# Changing a nanobody against an OmpA family protein

The starting design was a nanobody of 113 residues, set against an OmpA family protein from Aliarcobacter butzleri (the target sequence may be one domain of it). All structures here were computed, and every verdict on binding is a prediction drawn from a modelled interface.

Target: MGYYKLPEIQLLINNILKDRKISFERKSSIPTEQSQNTIKEIAKILNENPNFKVEVAGHTDSRGEAALNKQISQDRANSVKNILVNSGVNETRIKAIGYGEEFPIAKDDENGLSEINRRVEFVIGE

Starting nanobody: EVQLVESGGGVVQPGGSLRLSCVASRIDFSSSYYAWYRQTPGNQRDWLATIDTDGSTNYADSVKGRFTVSRDNAKNTVYLQMNSLRPEDTALYYCRDGLTNYWGQGTLVTVSS

Predicted complex (target, then binder):
């Protein structure tokens, strides 16, 4: 039986990510060592609350081609999912989706770059 | 359960104004950020504006100066004030809750002469 209601677990995870953004090695789908530790902490929360499912949503800024950005974001979401699975989260609870540049939340700079838009979100559901 | 409901869409002539509302239920509204998007048939959703927990905002160039996003935490509501509307603003408008990542069902805005 999970201890948290859905709004509480979503808020907890989003607060972790606000403080410790998930980043990747340069030109890679491999999360940095610090990000791997963040993902493992999220996995612990998911394991303690087994009745929730999660979508790992990858996002990019608008630099480069949209098709490539969609593929990169998908590869990164998959890499995060693999860490969750290796940390004990049942694969059937996890959906990994790359959205590329389709859902920005801030304006990119004049070169199409945005640290805010380059993000991984964990969307909790039941 | 979390629910977002957009309203305030309608038919308006070019140059007109509309105010859209997005009401959130059963969410810690004050702790979340919200964003507005719009979509035309056959196209992906376009981002328009974001309002963060501290009230700071970001706008797409296509709407900056014409659209204003605001929030009323007492009413669990996000607003999109749309001024100087153009035919190209015709779209289905959605709000999104960033903490819960829920979407509304959308509200239709039609700008035609």
């Amino acid at each position: 039986m999970g201890y948290y209601k859905l709004p509480e677990i979503q808020l907890l995870i989003n607060n972790i990510l606000k403080d410790r953004k998930i980043s990747f090695e340069r030109k890679s789908s491999i999360p940095t060592e610090q990000s791997q530790n963040t993902i493992k902490e999220i996995a612990k929360i998911l394991n303690e609350n087994p009745n929730f499912k999660v979508e790992v949503a990858g996002h990019t800024d608008s630099r480069g081609e949209a098709a490539l950005n969609k593929q990169i974001s998908q590869d990164r979401a998959n890499s995060v999912k693999n860490i969750l699975v290796n940390s004990g989260v049942n694969e059937t609870r996890i959906k990994a989706i790359g959205y590329g540049e389709e859902f920005p939340i801030a304006k990119d700079d004049e070169n199409g770059l945005s640290e805010i838009n380059r993000r991984v979100e964990f969307v909790i559901g039941e | 359960e979390v629910q977002l409901v957009e309203s305030g869409g309608g038919v308006v002539q070019p140059g007109g104004s509309l105010r859209l509302s997005c009401v959130a239920s059963r969410i810690d509204f004050s702790s979340s950020y919200y964003a507005w998007y719009r979509q035309t048939p056959g196209n992906q959703r376009d981002w328009l504006a974001t309002i963060d927990t501290d009230g700071s905002t970001n706008y797409a160039d296509s709407v900056k100066g014409r659209f204003t996003v605001s929030r009323d935490n007492a009413k669990n509501t996000v607003y999109l004030q749309m001024n100087s509307l153009r035919p190209e603003d015709t779209a289905l408008y959605y709000c999104r809750d960033g903490l819960t990542n829920y979407w509304g069902q959308g509200t239709l805005v039609t700008v035609s002469s």

Numbering runs sequentially along each chain, without an antibody scheme. The nanobody's CDR1 and CDR3 reached a target helix carrying Q10, L11 and N14, as well as strand residues E121 and V123. Its CDR2 and framework lay along the target loop from F103 to K107. Each trial changed the template, meaning the best design so far.

Trial 1. T50V/L99V changed CDR2 and CDR3. The binder's T50 had hydrogen-bonded to the backbone of target I105, while its L99 lay against target L11 and N14 and made backbone hydrogen bonds to Q10 and N14. Following these changes, the target was predicted to be bound far worse than by the template. No reliable pose emerged. Valine lacks threonine's hydroxyl and leucine's reach, and either loss could have mattered.

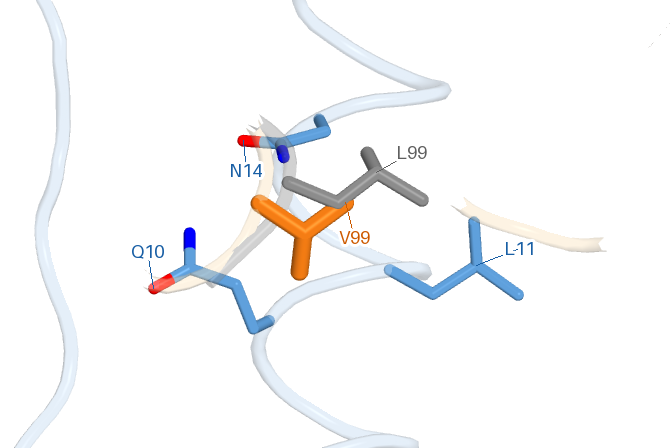
L99V beside target Q10, L11 and N14, with the old side chain gray, the new one orange and target residues blue. Dashes in these pictures mark polar contacts in a single prediction; only those that persist from model to model count as bonds in the text.

Trial 2. T100R/N101R put arginines in CDR3, where T100 had rested on target Q10 and N101 on target V123. From what the model said, the pair likely enhanced binding, and it became the template. The pose shifted. R100 only grazed the target, but R101 formed a salt bridge with target E55, hydrogen-bonded to Y99 and packed on Y99 and F103. The binder's S31 gained contacts with the helix, while its R96 lost a salt bridge to target E121. Arginine plausibly suited this acidic and aromatic patch, though neither change could be credited alone.

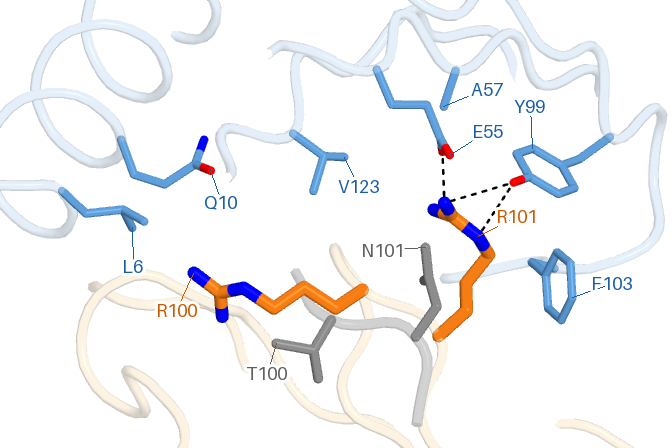
T100R/N101R near target Q10, E55, Y99, F103 and V123, with the old binder laid onto the new pose.

Trial 3. R101F replaced the arginine that had met target E55, Y99 and F103. It was worth a look, because it impaired predicted binding, and it was dropped. The phenylalanine still packed on both aromatic rings but made neither the salt bridge nor the hydrogen bond. Farther off, the binder's D54 lost a salt bridge to target K18. Packing alone was apparently not enough at position 101.

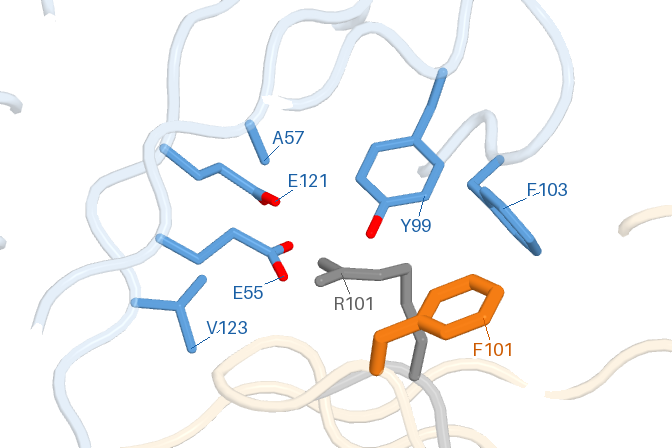
R101F among target E55, Y99 and F103.

Trial 4. D28L changed a CDR1 aspartate that had sat against target P7. My read was a probable gain in predicted affinity, and the change joined the template. The leucine merely brushed target L6, but the binder's S31 now packed on P7 in place of L11, and its R100 hydrogen-bonded to the backbone of target I124. Removing a charge beside a nonpolar stretch of helix may have let the neighbors settle.

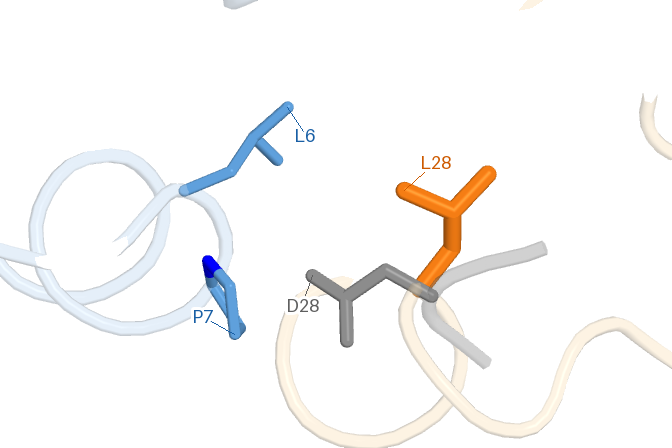
D28L beside target L6 and P7.

Trial 5. R100G/R101L removed both new arginines. R100 had packed on target V123 and bonded to the I124 backbone, and R101 had lain against target Y99 and F103. With this pair, the target was expected to be bound worse, so the template stayed. Glycine hardly reached V123, leucine sat on E55 and V123, and the binder's S31 came away from target P7 and Q10. The loss of long polar side chains was a likely cause, with each position's share unknown.

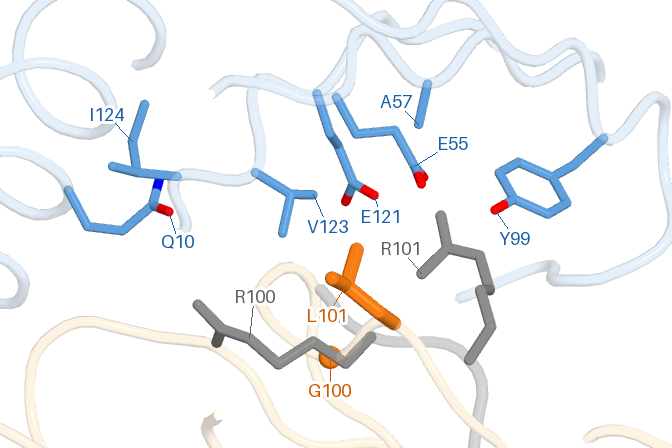
R100G/R101L near target E55, Y99, V123 and I124.

Trial 6. Y33S shrank a CDR1 tyrosine that had packed on target I105 and E121 and hydrogen-bonded to E121. The model said this likely diminished binding by a large margin, and it was discarded. Serine made no lasting contact with the target. It kept a hydroxyl, but presumably needed the ring to fill the space and carry that group out to the glutamate.

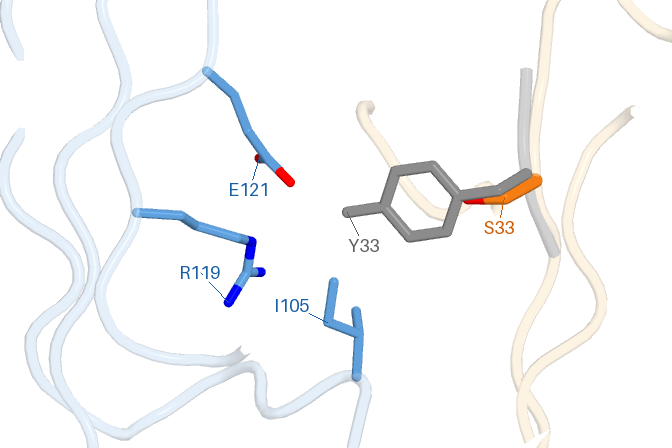
Y33S facing target I105, R119 and E121.

Trial 7. D52M replaced a CDR2 aspartate that had formed a salt bridge with target K18. It deserved a look, because it improved predicted binding, and it was carried forward. Methionine found no steady partner. The binder's S31 regained target L11, while framework residues Y37 and W103 lost contacts with the target loop. These shifts do not readily explain the gain, though the binder's D54 remained to pair with K18, so a second acid may have been unnecessary.

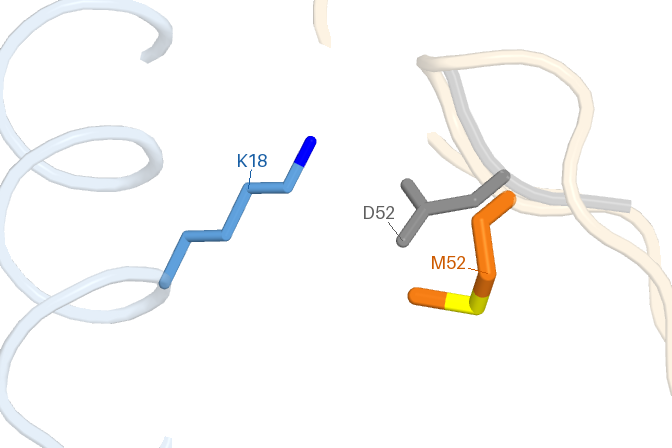
D52M near target K18.

Trial 8. N58Y/R100L changed CDR2 and CDR3. N58 had hydrogen-bonded to the backbone of target I105 and packed on A106, while R100 had bonded to target Q10 and the I124 backbone and packed on V123. Here I read a probable large loss in modelled affinity, and the template stood. Tyrosine lay on A106 and I116, leucine scarcely met V123, and the binder's S31 slipped off target P7 and Q10. Both positions had given up hydrogen bonds, so this trial could not divide the blame.

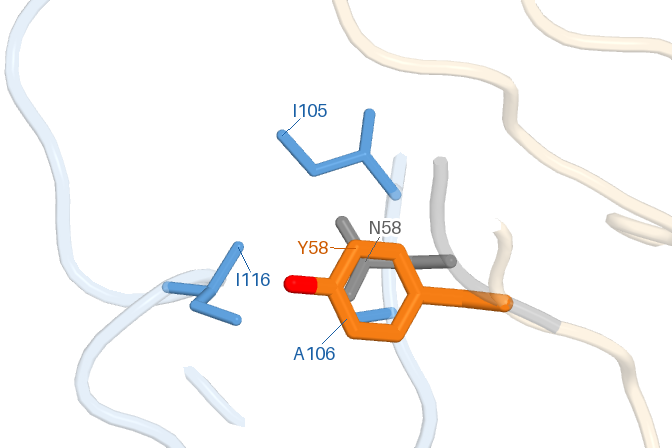
N58Y beside target I105, A106 and I116.

Trial 9. R101T put a short polar residue in place of the arginine that had paired with target E55 and touched Y99 and F103. Afterward, the target was predicted to be bound about as well as by the template, which kept its arginine. Threonine lost the salt bridge but preserved the hydrogen bond to Y99 and the packing on both rings. Since phenylalanine had lacked that bond and fared worse, a polar link to Y99 seemed more important than the charge.

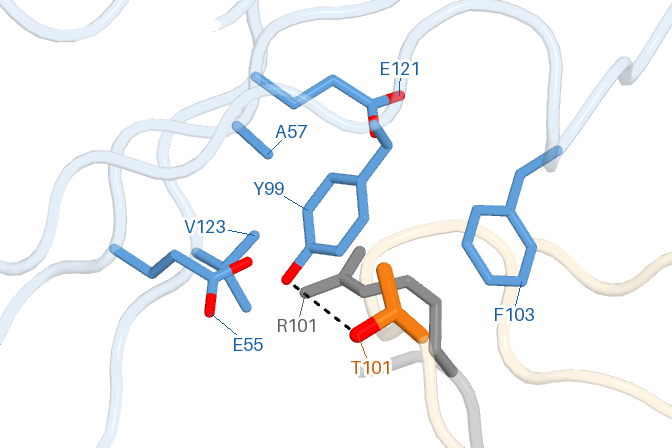
R101T among target E55, Y99 and F103.

Trial 10. R100V changed only the arginine that had linked target Q10, V123 and I124. According to the model, it likely weakened binding, and it was not kept. Valine held no stable contact, the binder's S31 left target P7 and Q10, and its D54 lost K18. Glycine and leucine at position 100 had come with the same losses, suggesting that arginine's reach and hydrogen bonds steadied the binder against the helix.

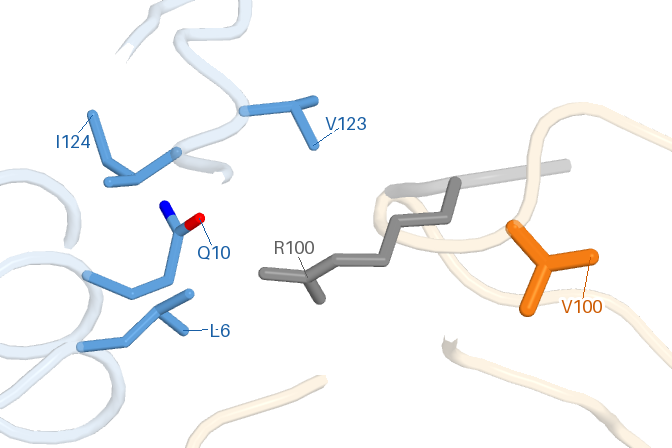
R100V near target Q10, V123 and I124.

Trial 11. S31R/L99F enlarged residues in CDR1 and CDR3. S31 had nestled against target P7, Q10 and L11, with a backbone hydrogen bond to N14, and the binder's L99 had packed on target Q10, E121 and V123. The pair merited a look, because it hurt predicted binding, and it was set aside. Arginine touched only L11, phenylalanine missed E121, and the binder's R100 lost its hydrogen bonds. Extra bulk at either site may have disturbed the fit.

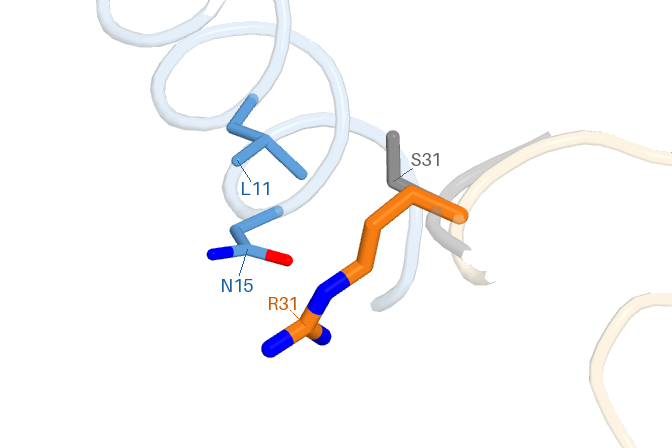
S31R near target L11 and N15, with the old binder laid onto the new pose.

Trial 12. S31A/N58Y changed the serine that had sat on target P7, Q10 and L11 and the asparagine that had met target I105 and A106. My reading was probably no real difference in computed affinity, and the template was unchanged. Alanine kept all of serine's contacts, including the backbone bond to target N14, so small size appeared to count for more than the hydroxyl. Tyrosine traded a hydrogen bond for packing on I105, A106 and I116.

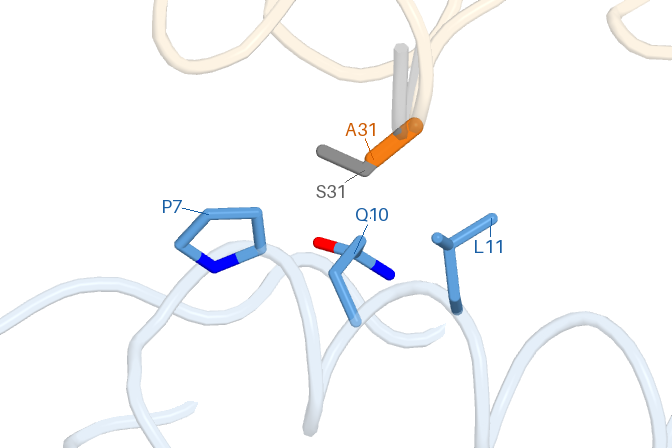
S31A against target P7, Q10 and L11.

Trial 13. T50L replaced the CDR2 threonine that had packed on target I105 and hydrogen-bonded to its backbone. Following this change, the model expected the target to be bound worse, and threonine stayed. Leucine kept the packing without the bond, while the binder's W47 lost target K107 and its Y33 lost a hydrogen bond to R119. The loop's backbone probably favored a small polar partner, which also fit the result with valine in trial 1.

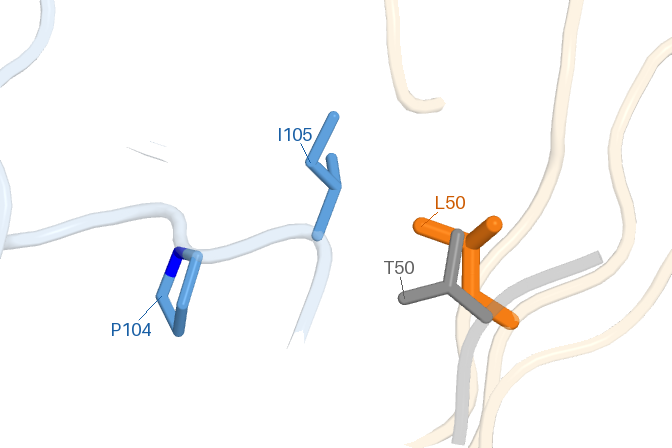
T50L beside target P104 and I105.

Trial 14. S31W put the largest side chain where serine had fitted against target P7, Q10 and L11 and bonded to N14. From the model's account, it likely diminished binding greatly, and it was rejected. Tryptophan touched P7 and L11 but lost Q10 and N14. The binder's Y33, D54 and L99 also lost contacts. As perhaps with arginine, the site seemed too tight for a large residue.

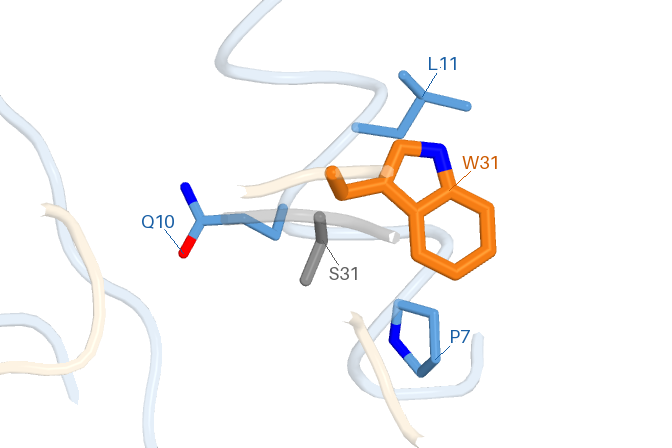
S31W against target P7, Q10 and L11.

Trial 15. S30T/R96S changed CDR1's S30, which had only skimmed target L11, and CDR3's R96, which had packed on target F103. This was worth examining, because it impaired modelled binding, and neither change was kept. T30 gained a backbone hydrogen bond to target N14, but neighboring S31 lost its packing on the helix, and S96 had no consistent contact. Either a displaced CDR1 or the lost support for F103 could have been responsible.

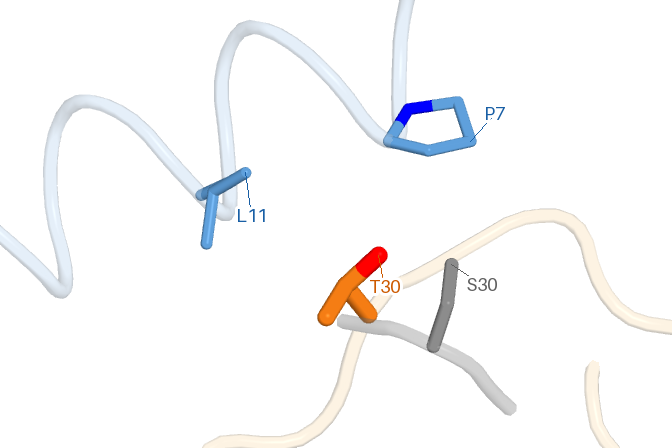
S30T near target P7 and L11.

Trial 16. L99I swapped in an isomer of the CDR3 leucine that had packed on target Q10, E121 and V123. My read was a probable steep drop in predicted affinity, so leucine remained. Isoleucine touched only Q10, while the binder's R100 lost its bond to Q10 and its R101 lost target F103. Isoleucine branches next to the backbone, as the valine in trial 1 does, and that shape may have fitted poorly between helix and strand.

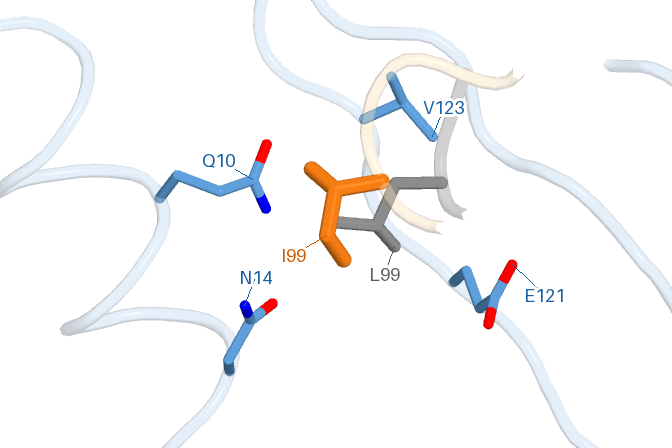
L99I among target Q10, N14, E121 and V123.

Trial 17. N58Y, on its own, replaced the asparagine that had bonded to the backbone of target I105 and packed on A106. With it, the target was predicted to be bound about as well as by the template, which was retained. Tyrosine packed on I105, A106 and I116, and the binder's M52 reached I105, plausibly offsetting the lost bond. This pointed to R100L as the main liability in trial 8, and suggested that S31A had been roughly neutral in trial 12.

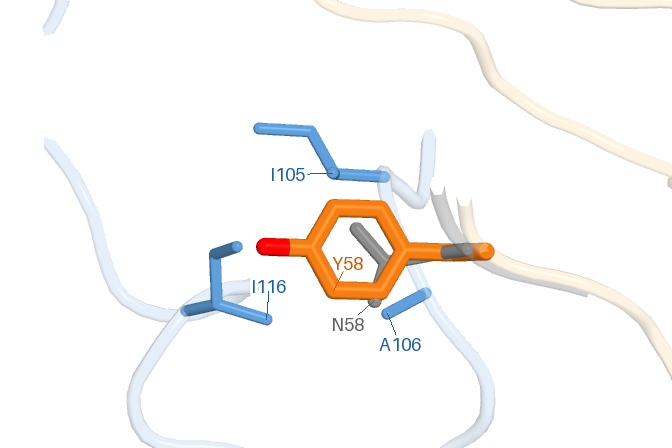
N58Y against target I105, A106 and I116.

The best design was the template from trial 7, carrying D28L/D52M/T100R/N101R. It was predicted to bind far better than the start, with moderate confidence in the modelled interface.

Final nanobody: EVQLVESGGGVVQPGGSLRLSCVASRILFSSSYYAWYRQTPGNQRDWLATIMTDGSTNYADSVKGRFTVSRDNAKNTVYLQMNSLRPEDTALYYCRDGLRRYWGQGTLVTVSS

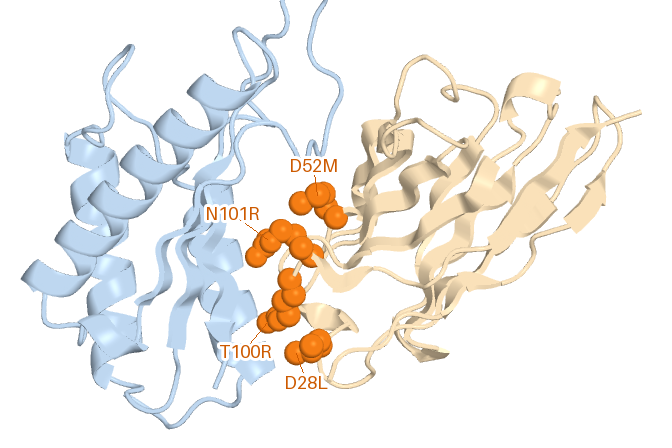
The whole final complex, with the target pale blue, the binder pale orange and side chains that differ from the start as orange spheres.

The predictions favored a binder that held the target's helix, strands and loop together. Against the helix, binder position 31 needed a small residue, serine or alanine. Leucine at binder position 99 and arginine at 100 spanned target Q10 and the strand around V123, while tyrosine at 33 joined target I105, R119 and E121. Position 101 did best with a side chain able to hydrogen-bond to target Y99, either arginine or threonine.

Along the target loop, the models preferred threonine at binder position 50 and accepted asparagine or tyrosine at 58. The binder's W47 and D61 also held that loop, and its D54 paired with target K18, though none of these was varied. At binder positions 28 and 52, nonpolar residues were preferred to aspartate despite making little contact. The predictions argued against bulk at 31, shrinking 33, branching next to the backbone at 99, and nonpolar replacements at 50, 100 or 101.